The binder in this walk-through covers a patch of strands and an adjoining loop, where hydrophobic side chains lie among positively charged ones. The patch belongs to a T9SS C-terminal target domain-containing protein from Ignavibacteriota, and the sequence shown may be just one domain of it. The binder is a nanobody of 116 residues. Every structure and binding outcome here is computed, and none comes from an assay.

Target: MKLLVKYDPVENNDFSIIPKIFSLSQNYPNPFNPTTKIKYSLPIDARVNLIIYDILGREVKRLVSDEIIKAGNHTVEFNGTNLASGVYFYRLETDKFTDTKKMVLVK

Starting nanobody: QVQLVESGGGLVQPGGRLRLSCAASGFSGPIAVMQWYRQSPGTERELVAAIYTRFGFIDYGDSVKGRFTISRDNAKTTVYLEMNSLKPEDTATYYCSAHAGGDEYWGRGTQVTVSS

A model of the two together, with the target as the first chain:
């Protein structure tokens, strides 16, 4: 019998729905001041880096640093209080999936 | 004696095309990002396009997306801006900039005028 999963779009991971694909979502809010949320999805357990870069490509923050993260949908809060207003990039790296998105900090 | 030299500007009719070049010389280390900005009289400089060495990421200003293309040569010392479907609103002085070693460098600019 195939699993039938009840769909329920909630703000948190109140129940686990294992996503079918890797993904990195656009942060929300964007532009942000000074906090934003970054969502990503893992269809399998993976070793994850989630790193913030400035426009020069310099690393300014590691939100997830070389950790094994369980399959599922994940939300990470980012606080840009100590950064200057401007364009930043966030990059999700795993063995099987890498993606980079742009975000704008407006103070 | 770092130098950024823009070329390829000129007068073109609406709907026309131009290719700008920015040749970089005198840099002692890697260039982290190269960018095109533009400015019309009485306005602030506006980002047109950026190309980032670390991630190969390319960014465009909203007003030029789909019409302009930034690229680099194999040596990554010259950046190009292919401008298609030009509009009178694209009239501006176009500046090349580069970030290297934590410093920002600017060229003198090249004029693009789109007029019938």
């Amino acid at each position: 019998m195939k699993l039938l999963v009840k769909y329920d779009p909630v703000e948190n991971n109140d129940f686990s729905i294992i996503p079918k694909i890797f993904s990195l979502s656009q942060n929300y809010p964007n532009p942000f001041n000074p906090t934003t949320k970054i969502k990503y999805s893992l269809p399998i357990d993976a070793r994850v880096n989630l790193i913030i870069y400035d426009i020069l490509g310099r690393e300014v923050k590691r939100l997830v640093s070389d950790e094994i993260i369980k399959a599922g949908n994940h939300t990470v809060e980012f606080n840009g209080t100590n950064l200057a207003s401007g364009v930043y990039f966030y990059r999700l790296e795993t063995d099987k999936f890498t993606d980079t998105k742009k975000m704008v900090l407006v103070k | 004696q770092v130098q950024l030299v823009e070329s390829g500007g000129g007068l073109v009719q609406p709907g026309g095309r131009l290719r700008l070049s920015c040749a970089a010389s005198g840099f002692s280390g890697p260039i982290a990002v190269m960018q095109w900005y533009r400015q019309s009289p009485g306005t602030e400089r506006e980002l047109v396009a950026a190309i980032y060495t670390r991630f190969g990421f390319i960014d465009y200003g909203d007003s030029v997306k789909g019409r302009f293309t930034i690229s680099r040569d194999n040596a990554k010392t010259t950046v190009y801006l292919e401008m298609n479907s030009l509009k009178p609103e694209d009239t501006a002085t176009y500046y090349c900039s580069a970030h290297a070693g934590g410093d920002e460098y600017w060229g003198r600019g090249t004029q693009v005028t789109v007029s019938s």

Numbering runs sequentially along each chain, without an antibody numbering scheme. At the start, the binder's CDR2 makes most of the contacts: Y52 lies against target I55 and F89, F55 against target Y53 and R91, and F57 against target F89 and K102. Binder D59 also forms a salt bridge with target K102. From CDR1, A32 meets target L56, and from CDR3, H99 meets target I55.

Each step edits the parent, meaning the best design so far. Edits always name binder residues.

## Step 1: F55R

Mutant F55R shows diminished predicted binding. In the parent, this CDR2 phenylalanine rests against target Y53 and R91. The variant cannot be placed on the target with confidence, so its contacts are unknown. Arginine would bring a positive charge close to target R91, which may be unfavorable. F55 stays.

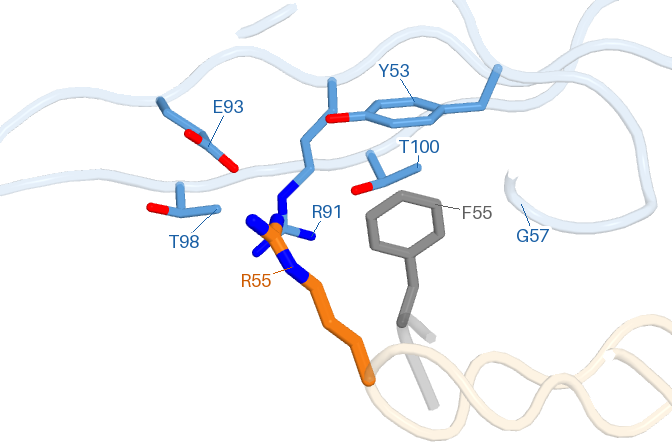
F55R overlaid on the parent's pose near target Y53, G57 and R91, with the old side chain gray, the new one orange and target residues blue. Only one of the repeated predictions is pictured each time, with dashes for its possible hydrogen bonds; some don't hold up in repeat predictions, and the text doesn't count them.

## Step 2: F55E

With F55E in place, predicted binding is weaker than for the parent. Glutamate might in principle pair with target R91, but again no reliable pose emerges. Since both charges fare poorly, the likelier lesson is that the surface by target Y53 prefers a nonpolar partner. The edit is dropped.

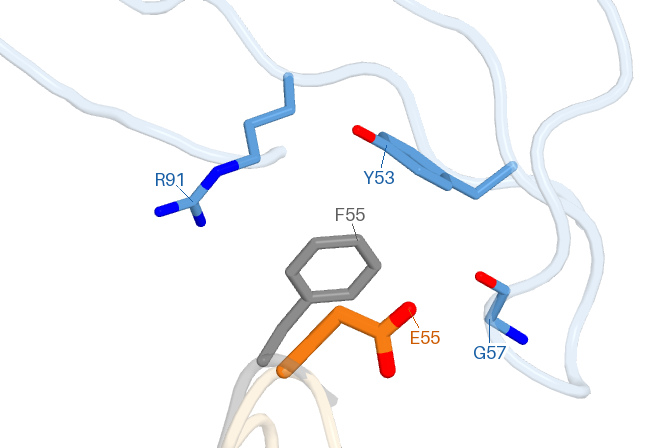
F55E overlaid on the parent's pose near target Y53, G57 and R91.

## Step 3: F55L

The predicted affinity of the F55L variant comes out ahead of the parent's. Leucine keeps the contact with target Y53 and adds target G57 and F89. Where phenylalanine leaned on target R91, the backbone of L55 now hydrogen-bonds to it. A smaller side chain that is still hydrophobic probably lets CDR2 settle more snugly. F55L is carried forward.

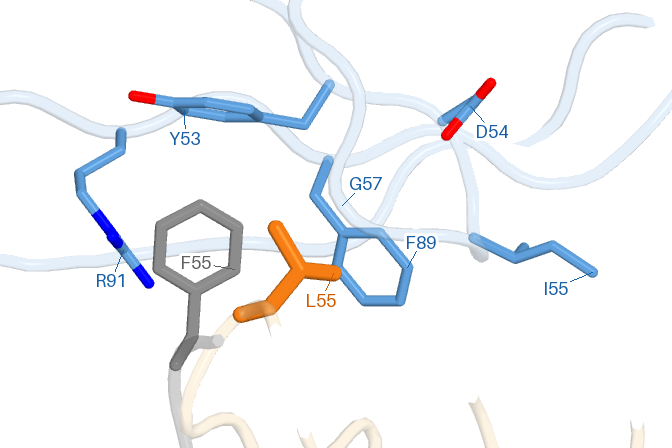
F55L among target Y53, G57, F89 and R91.

## Step 4: G101N

For G101N, predicted binding stays put. Neither glycine nor asparagine at this CDR3 position makes a lasting contact with the target, so the added amide has no evident partner. The parent is unchanged.

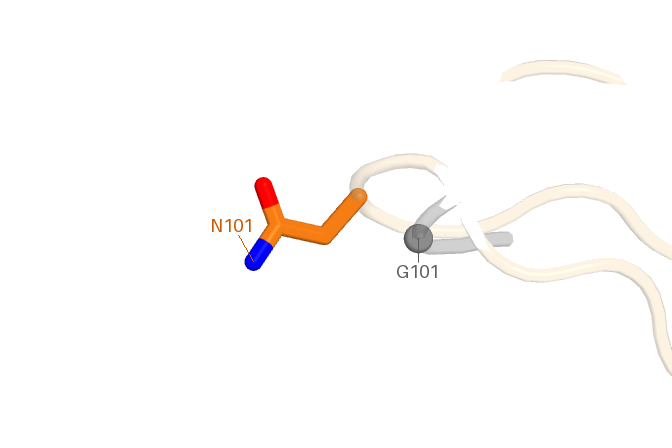
G101N, with no target residue close enough to draw.

## Step 5: G102D

Mutant G102D has enhanced predicted binding. The glycine, also in CDR3, had no stable contact, whereas aspartate forms a salt bridge with target R58. Binder H99 also picks up a contact with target L56. The charge pair plausibly anchors CDR3 against the target's loop, and G102D joins the parent.

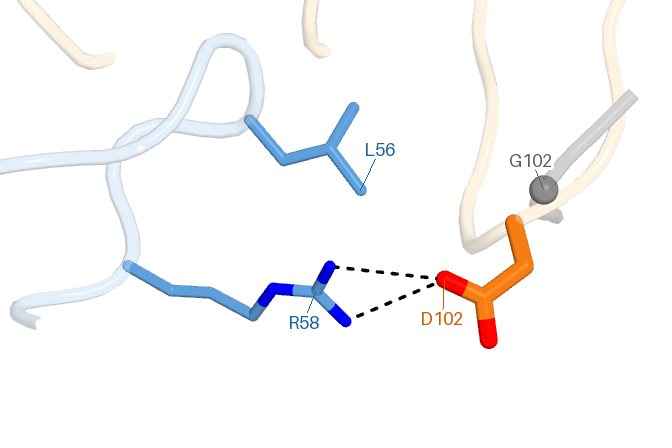
G102D beside target L56 and R58.

## Step 6: L55F and F57L

With L55F and F57L in place, predicted binding is far weaker than for the parent. The restored F55 touches target Y53, F89 and R91, but lacks leucine's contact with target G57 and its backbone hydrogen bond. At binder position 57, phenylalanine spanned target F89, T100, K101 and K102, while leucine reaches only F89 and T100.

Binder R54 gains a hydrogen bond to the backbone of target G57, which evidently does not compensate. Step 3 suggests that L55F accounts for some of the loss, but the share due to F57L is unknown. Neither edit is kept.

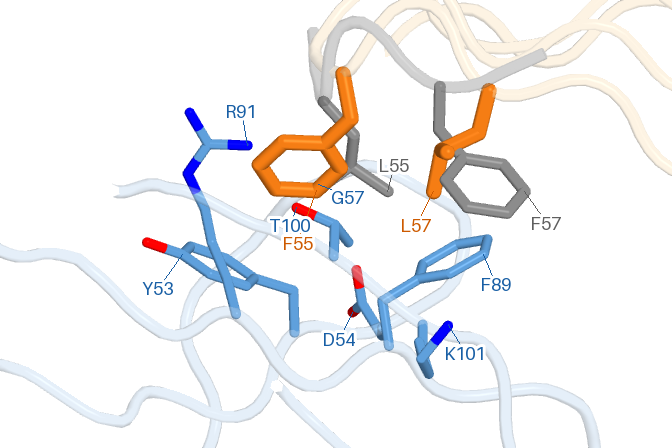
L55F and F57L near target Y53, G57, F89, R91, T100 and K101.

## Step 7: G101N and E104Q

Set against the parent, the variant with G101N and E104Q comes out ahead in predicted affinity. Binder position 101 only grazes target L56, before and after, and position 104, also in CDR3, has no persistent contact either way. The contacts do not explain the gain. G101N alone was neutral, but on an earlier parent, so E104Q cannot take sole credit. Both are carried forward.

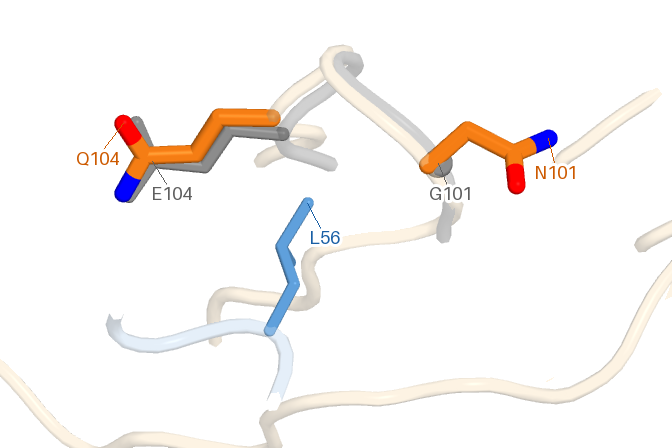
G101N and E104Q, with target L56.

## Step 8: Y52G

For Y52G, predicted binding goes down sharply. The parent's tyrosine lies against target I55 and F89, linking the loop and strand parts of the patch. Glycine removes that whole side chain and makes CDR2 more flexible, and the variant has no trustworthy pose. The ring appears central to the interface, so Y52 stays.

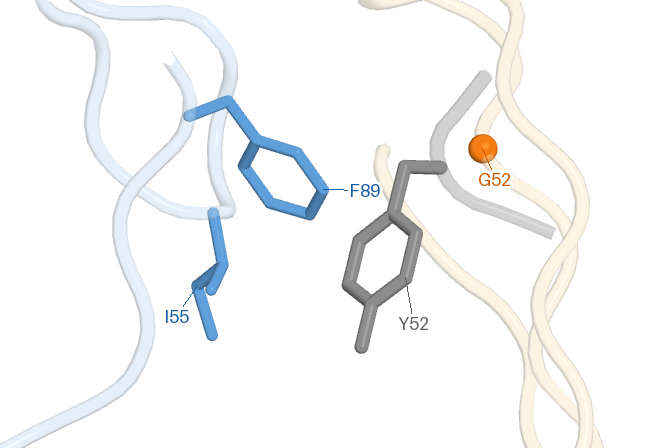
Y52G overlaid on the parent's pose beside target I55 and F89.

## Step 9: T53I

Mutant T53I leaves predicted binding about the same. Although this CDR2 position is next to binder Y52, neither threonine nor isoleucine engages the target steadily. Binder V33 loses its contact with target I55 at no clear cost. The edit is not adopted.

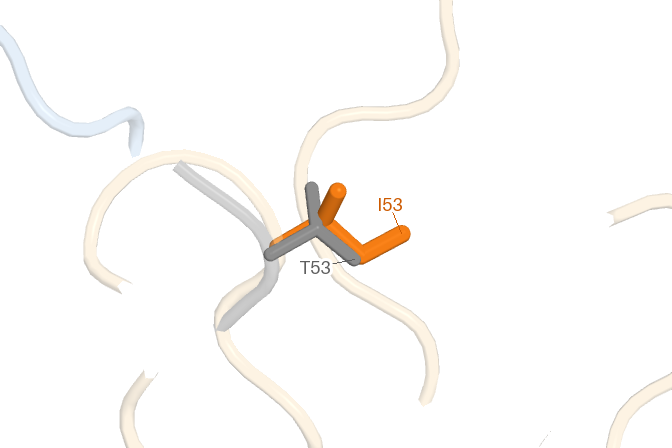
T53I, with no target residue within drawing range.

## Step 10: N101W and D102G

With N101W and D102G in place, binding is predicted to be weaker than for the parent. Asparagine brushed target L56, and the larger tryptophan finds no lasting contact. At binder position 102, the salt bridge to target R58 gives way to a faint touch on target L56. Losing the bridge is the likely cause, in line with step 5, though tryptophan may contribute. Both edits are dropped.

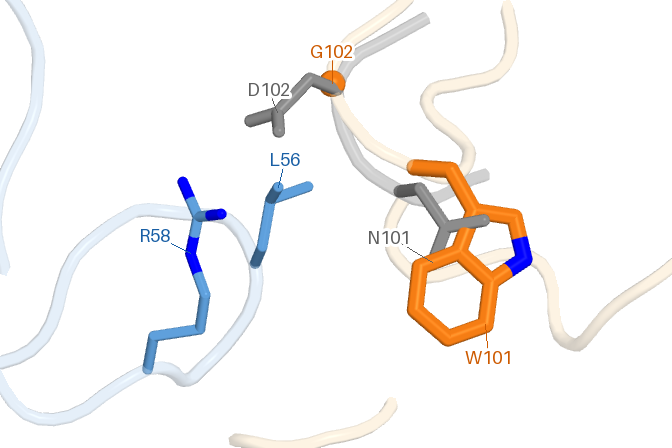
N101W and D102G near target L56 and R58.

## Step 11: Y52R, D59N and D102E

The variant with Y52R, D59N and D102E comes out far behind the parent in predicted affinity. Its pose is too uncertain to interpret, so we can only ask what the edits disturb. Y52R puts a charge where a ring met target I55 and F89. D59N removes the charge that paired with target K102, and D102E lengthens the side chain that paired with target R58. Any of these could matter, and none is kept.

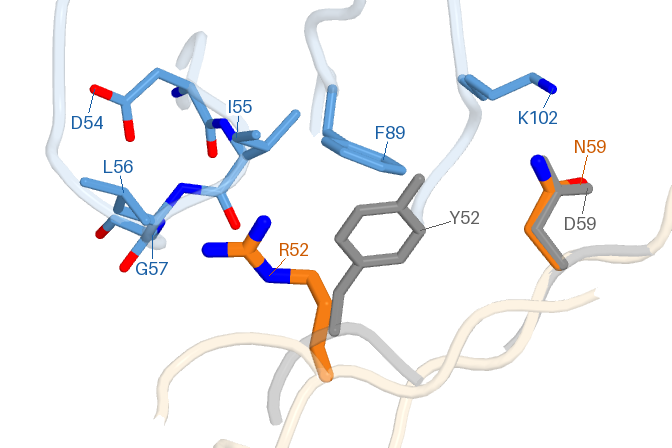
Y52R and D59N overlaid on the parent's pose near target I55, F89 and K102.

## Step 12: G56T and F57M

For G56T with F57M, predicted binding holds level. Binder position 56 goes from no regular contact to skimming target R91. Methionine keeps phenylalanine's contacts with target F89 and T100 but loses the one with K102. A flexible nonpolar chain can apparently stand in for the ring, at least alongside T56. This also cautions against blaming step 6 on the lost lysine contacts alone. The parent stands.

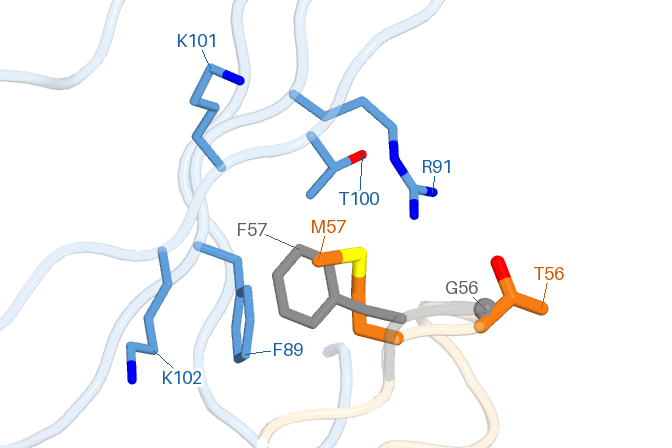
G56T and F57M near target F89, R91, T100 and K102.

## Step 13: G29F

Mutant G29F has reduced predicted binding. This CDR1 position makes no sustained contact as either residue. Binder V33 loses its contact with target I55, but that also happened in step 9 without a penalty, so the contacts leave the drop unexplained. G29 stays.

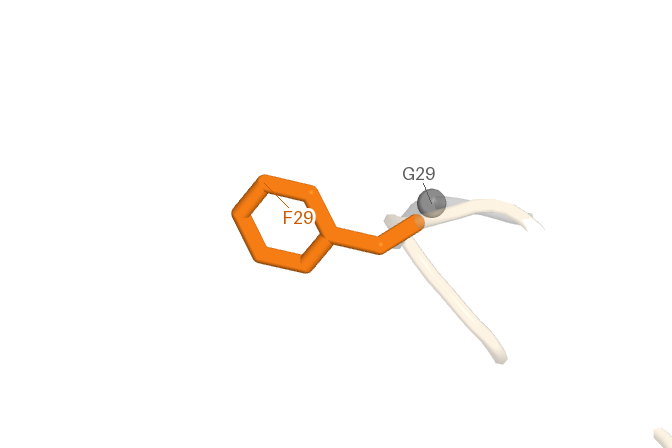
G29F, with no target residue near enough to show.

## Step 14: V33A, R54P and G56N

With V33A, R54P and G56N in place, predicted binding is much weaker than for the parent. In CDR1, alanine no longer reaches target I55 as valine did. In CDR2, R54 hydrogen-bonded to the backbone of target L56, whereas proline simply rests against target L56 and G57. Binder position 56 remains without a steady partner.

Binder F57 gains target K101, but binder L55 loses target G57. Restricting the backbone with proline and replacing a glycine may reshape the turn around L55, although the edits cannot be separated. All are discarded.

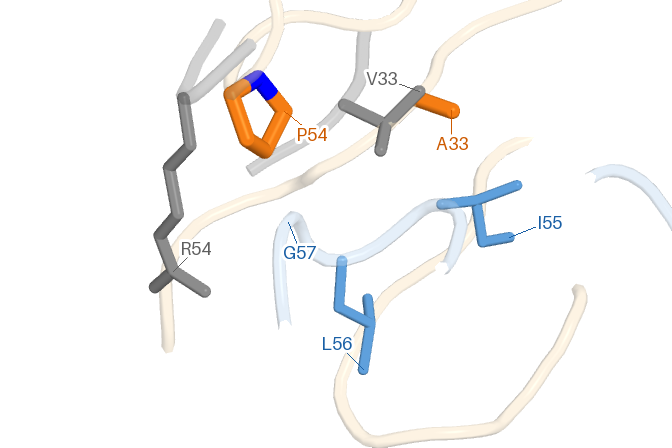
V33A and R54P beside target I55, L56 and G57.

## Step 15: Y52W, R54T and F57R

The predicted affinity of the variant with Y52W, R54T and F57R falls far behind the parent's. No dependable pose is found, so explanations are tentative. Tryptophan may be too bulky for tyrosine's place by target I55 and F89. Threonine may be too short to copy arginine's hydrogen bond to the backbone of target L56. F57R puts a positive charge where a ring met target F89, T100 and the similarly charged K102. The parent is retained.

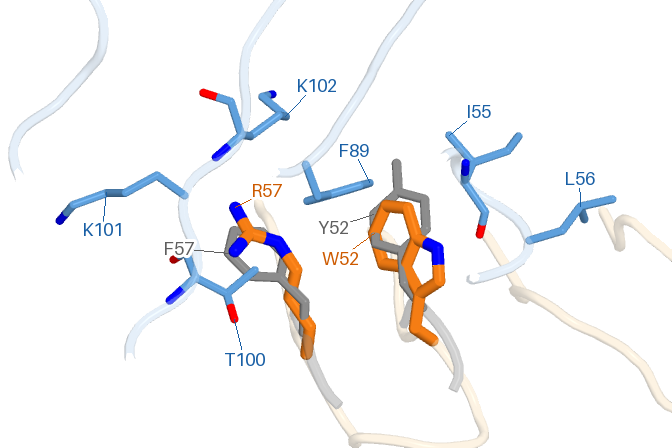
Y52W and F57R overlaid on the parent's pose near target I55, F89, T100 and K102.

## Step 16: A32G, T53I and R54K

For A32G, T53I and R54K together, predicted binding goes up. Alanine sat against target L56, while glycine only brushes target I55 and L56. Binder position 53 still has no steady contact. Lysine gives up arginine's hydrogen bond to the backbone of target L56 and lies against target G57 instead, so that bond seems dispensable.

The contacts offer no clear reason for the gain. T53I alone was neutral on this parent, which suggests that one or both of the other edits are involved. All three are carried forward.

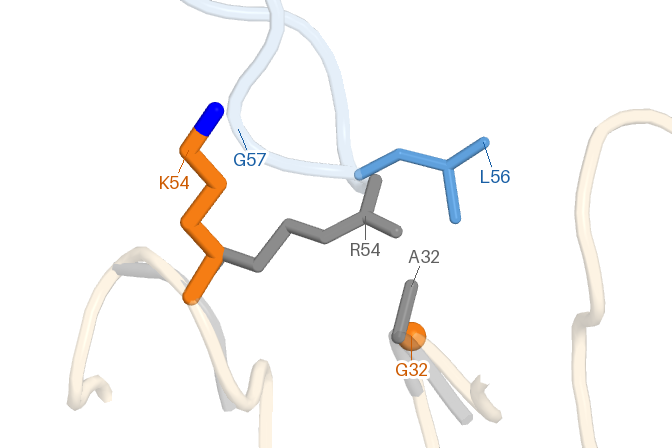
A32G and R54K beside target L56 and G57.

## Step 17: G29F

Mutant G29F, made on the new parent, preserves predicted binding. Position 29 again stays clear of the target, and binder D59 loses its close packing with target K102 without an evident cost. The contrast with step 13 suggests that an edit's effect can depend on the surrounding sequence. G29F is not adopted.

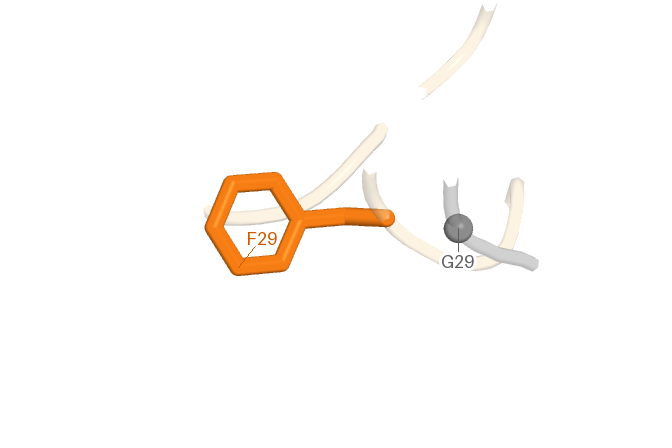
G29F, with no target residue close enough to appear.

## What the predictions favor

The best design overall comes from step 16 and carries A32G, T53I, R54K, F55L, G101N, G102D and E104Q. It is predicted to bind far better than the starting nanobody, and its modelled interface is confident.

Final nanobody: QVQLVESGGGLVQPGGRLRLSCAASGFSGPIGVMQWYRQSPGTERELVAAIYIKLGFIDYGDSVKGRFTISRDNAKTTVYLEMNSLKPEDTATYYCSAHANDDQYWGRGTQVTVSS

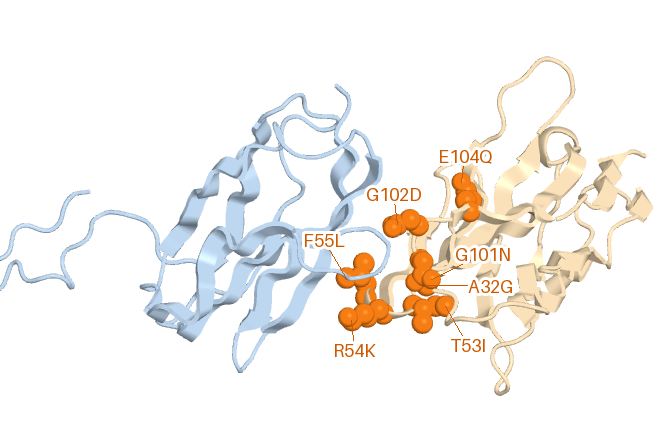
The whole final complex, with the target pale blue, the binder pale orange and the side chains that differ from the start as orange spheres.

The predictions favor a hydrophobic core supplied by the binder's CDR2. Tyrosine at 52 covers target I55 and F89. Leucine at 55 fits against target Y53, G57 and F89, with its backbone hydrogen-bonded to target R91. Position 57 suits a sizeable nonpolar side chain over target F89 and T100, with phenylalanine retained and methionine tolerated in the one combination tried. Binder V33 and H99 add contacts to target I55, and binder K54 rests on target G57.

Around that core, the predictions favor acidic partners for the target's basic residues. Binder D102 pairs with target R58, and binder D59 with target K102, though only D102 is supported by a single-edit comparison.

They disfavor either charge or a return to phenylalanine at binder position 55, stripping the side chain from Y52, and giving up the salt bridge at D102. Proline at 54 and arginine at 52 or 57 also warrant caution, although each was tried only alongside other edits.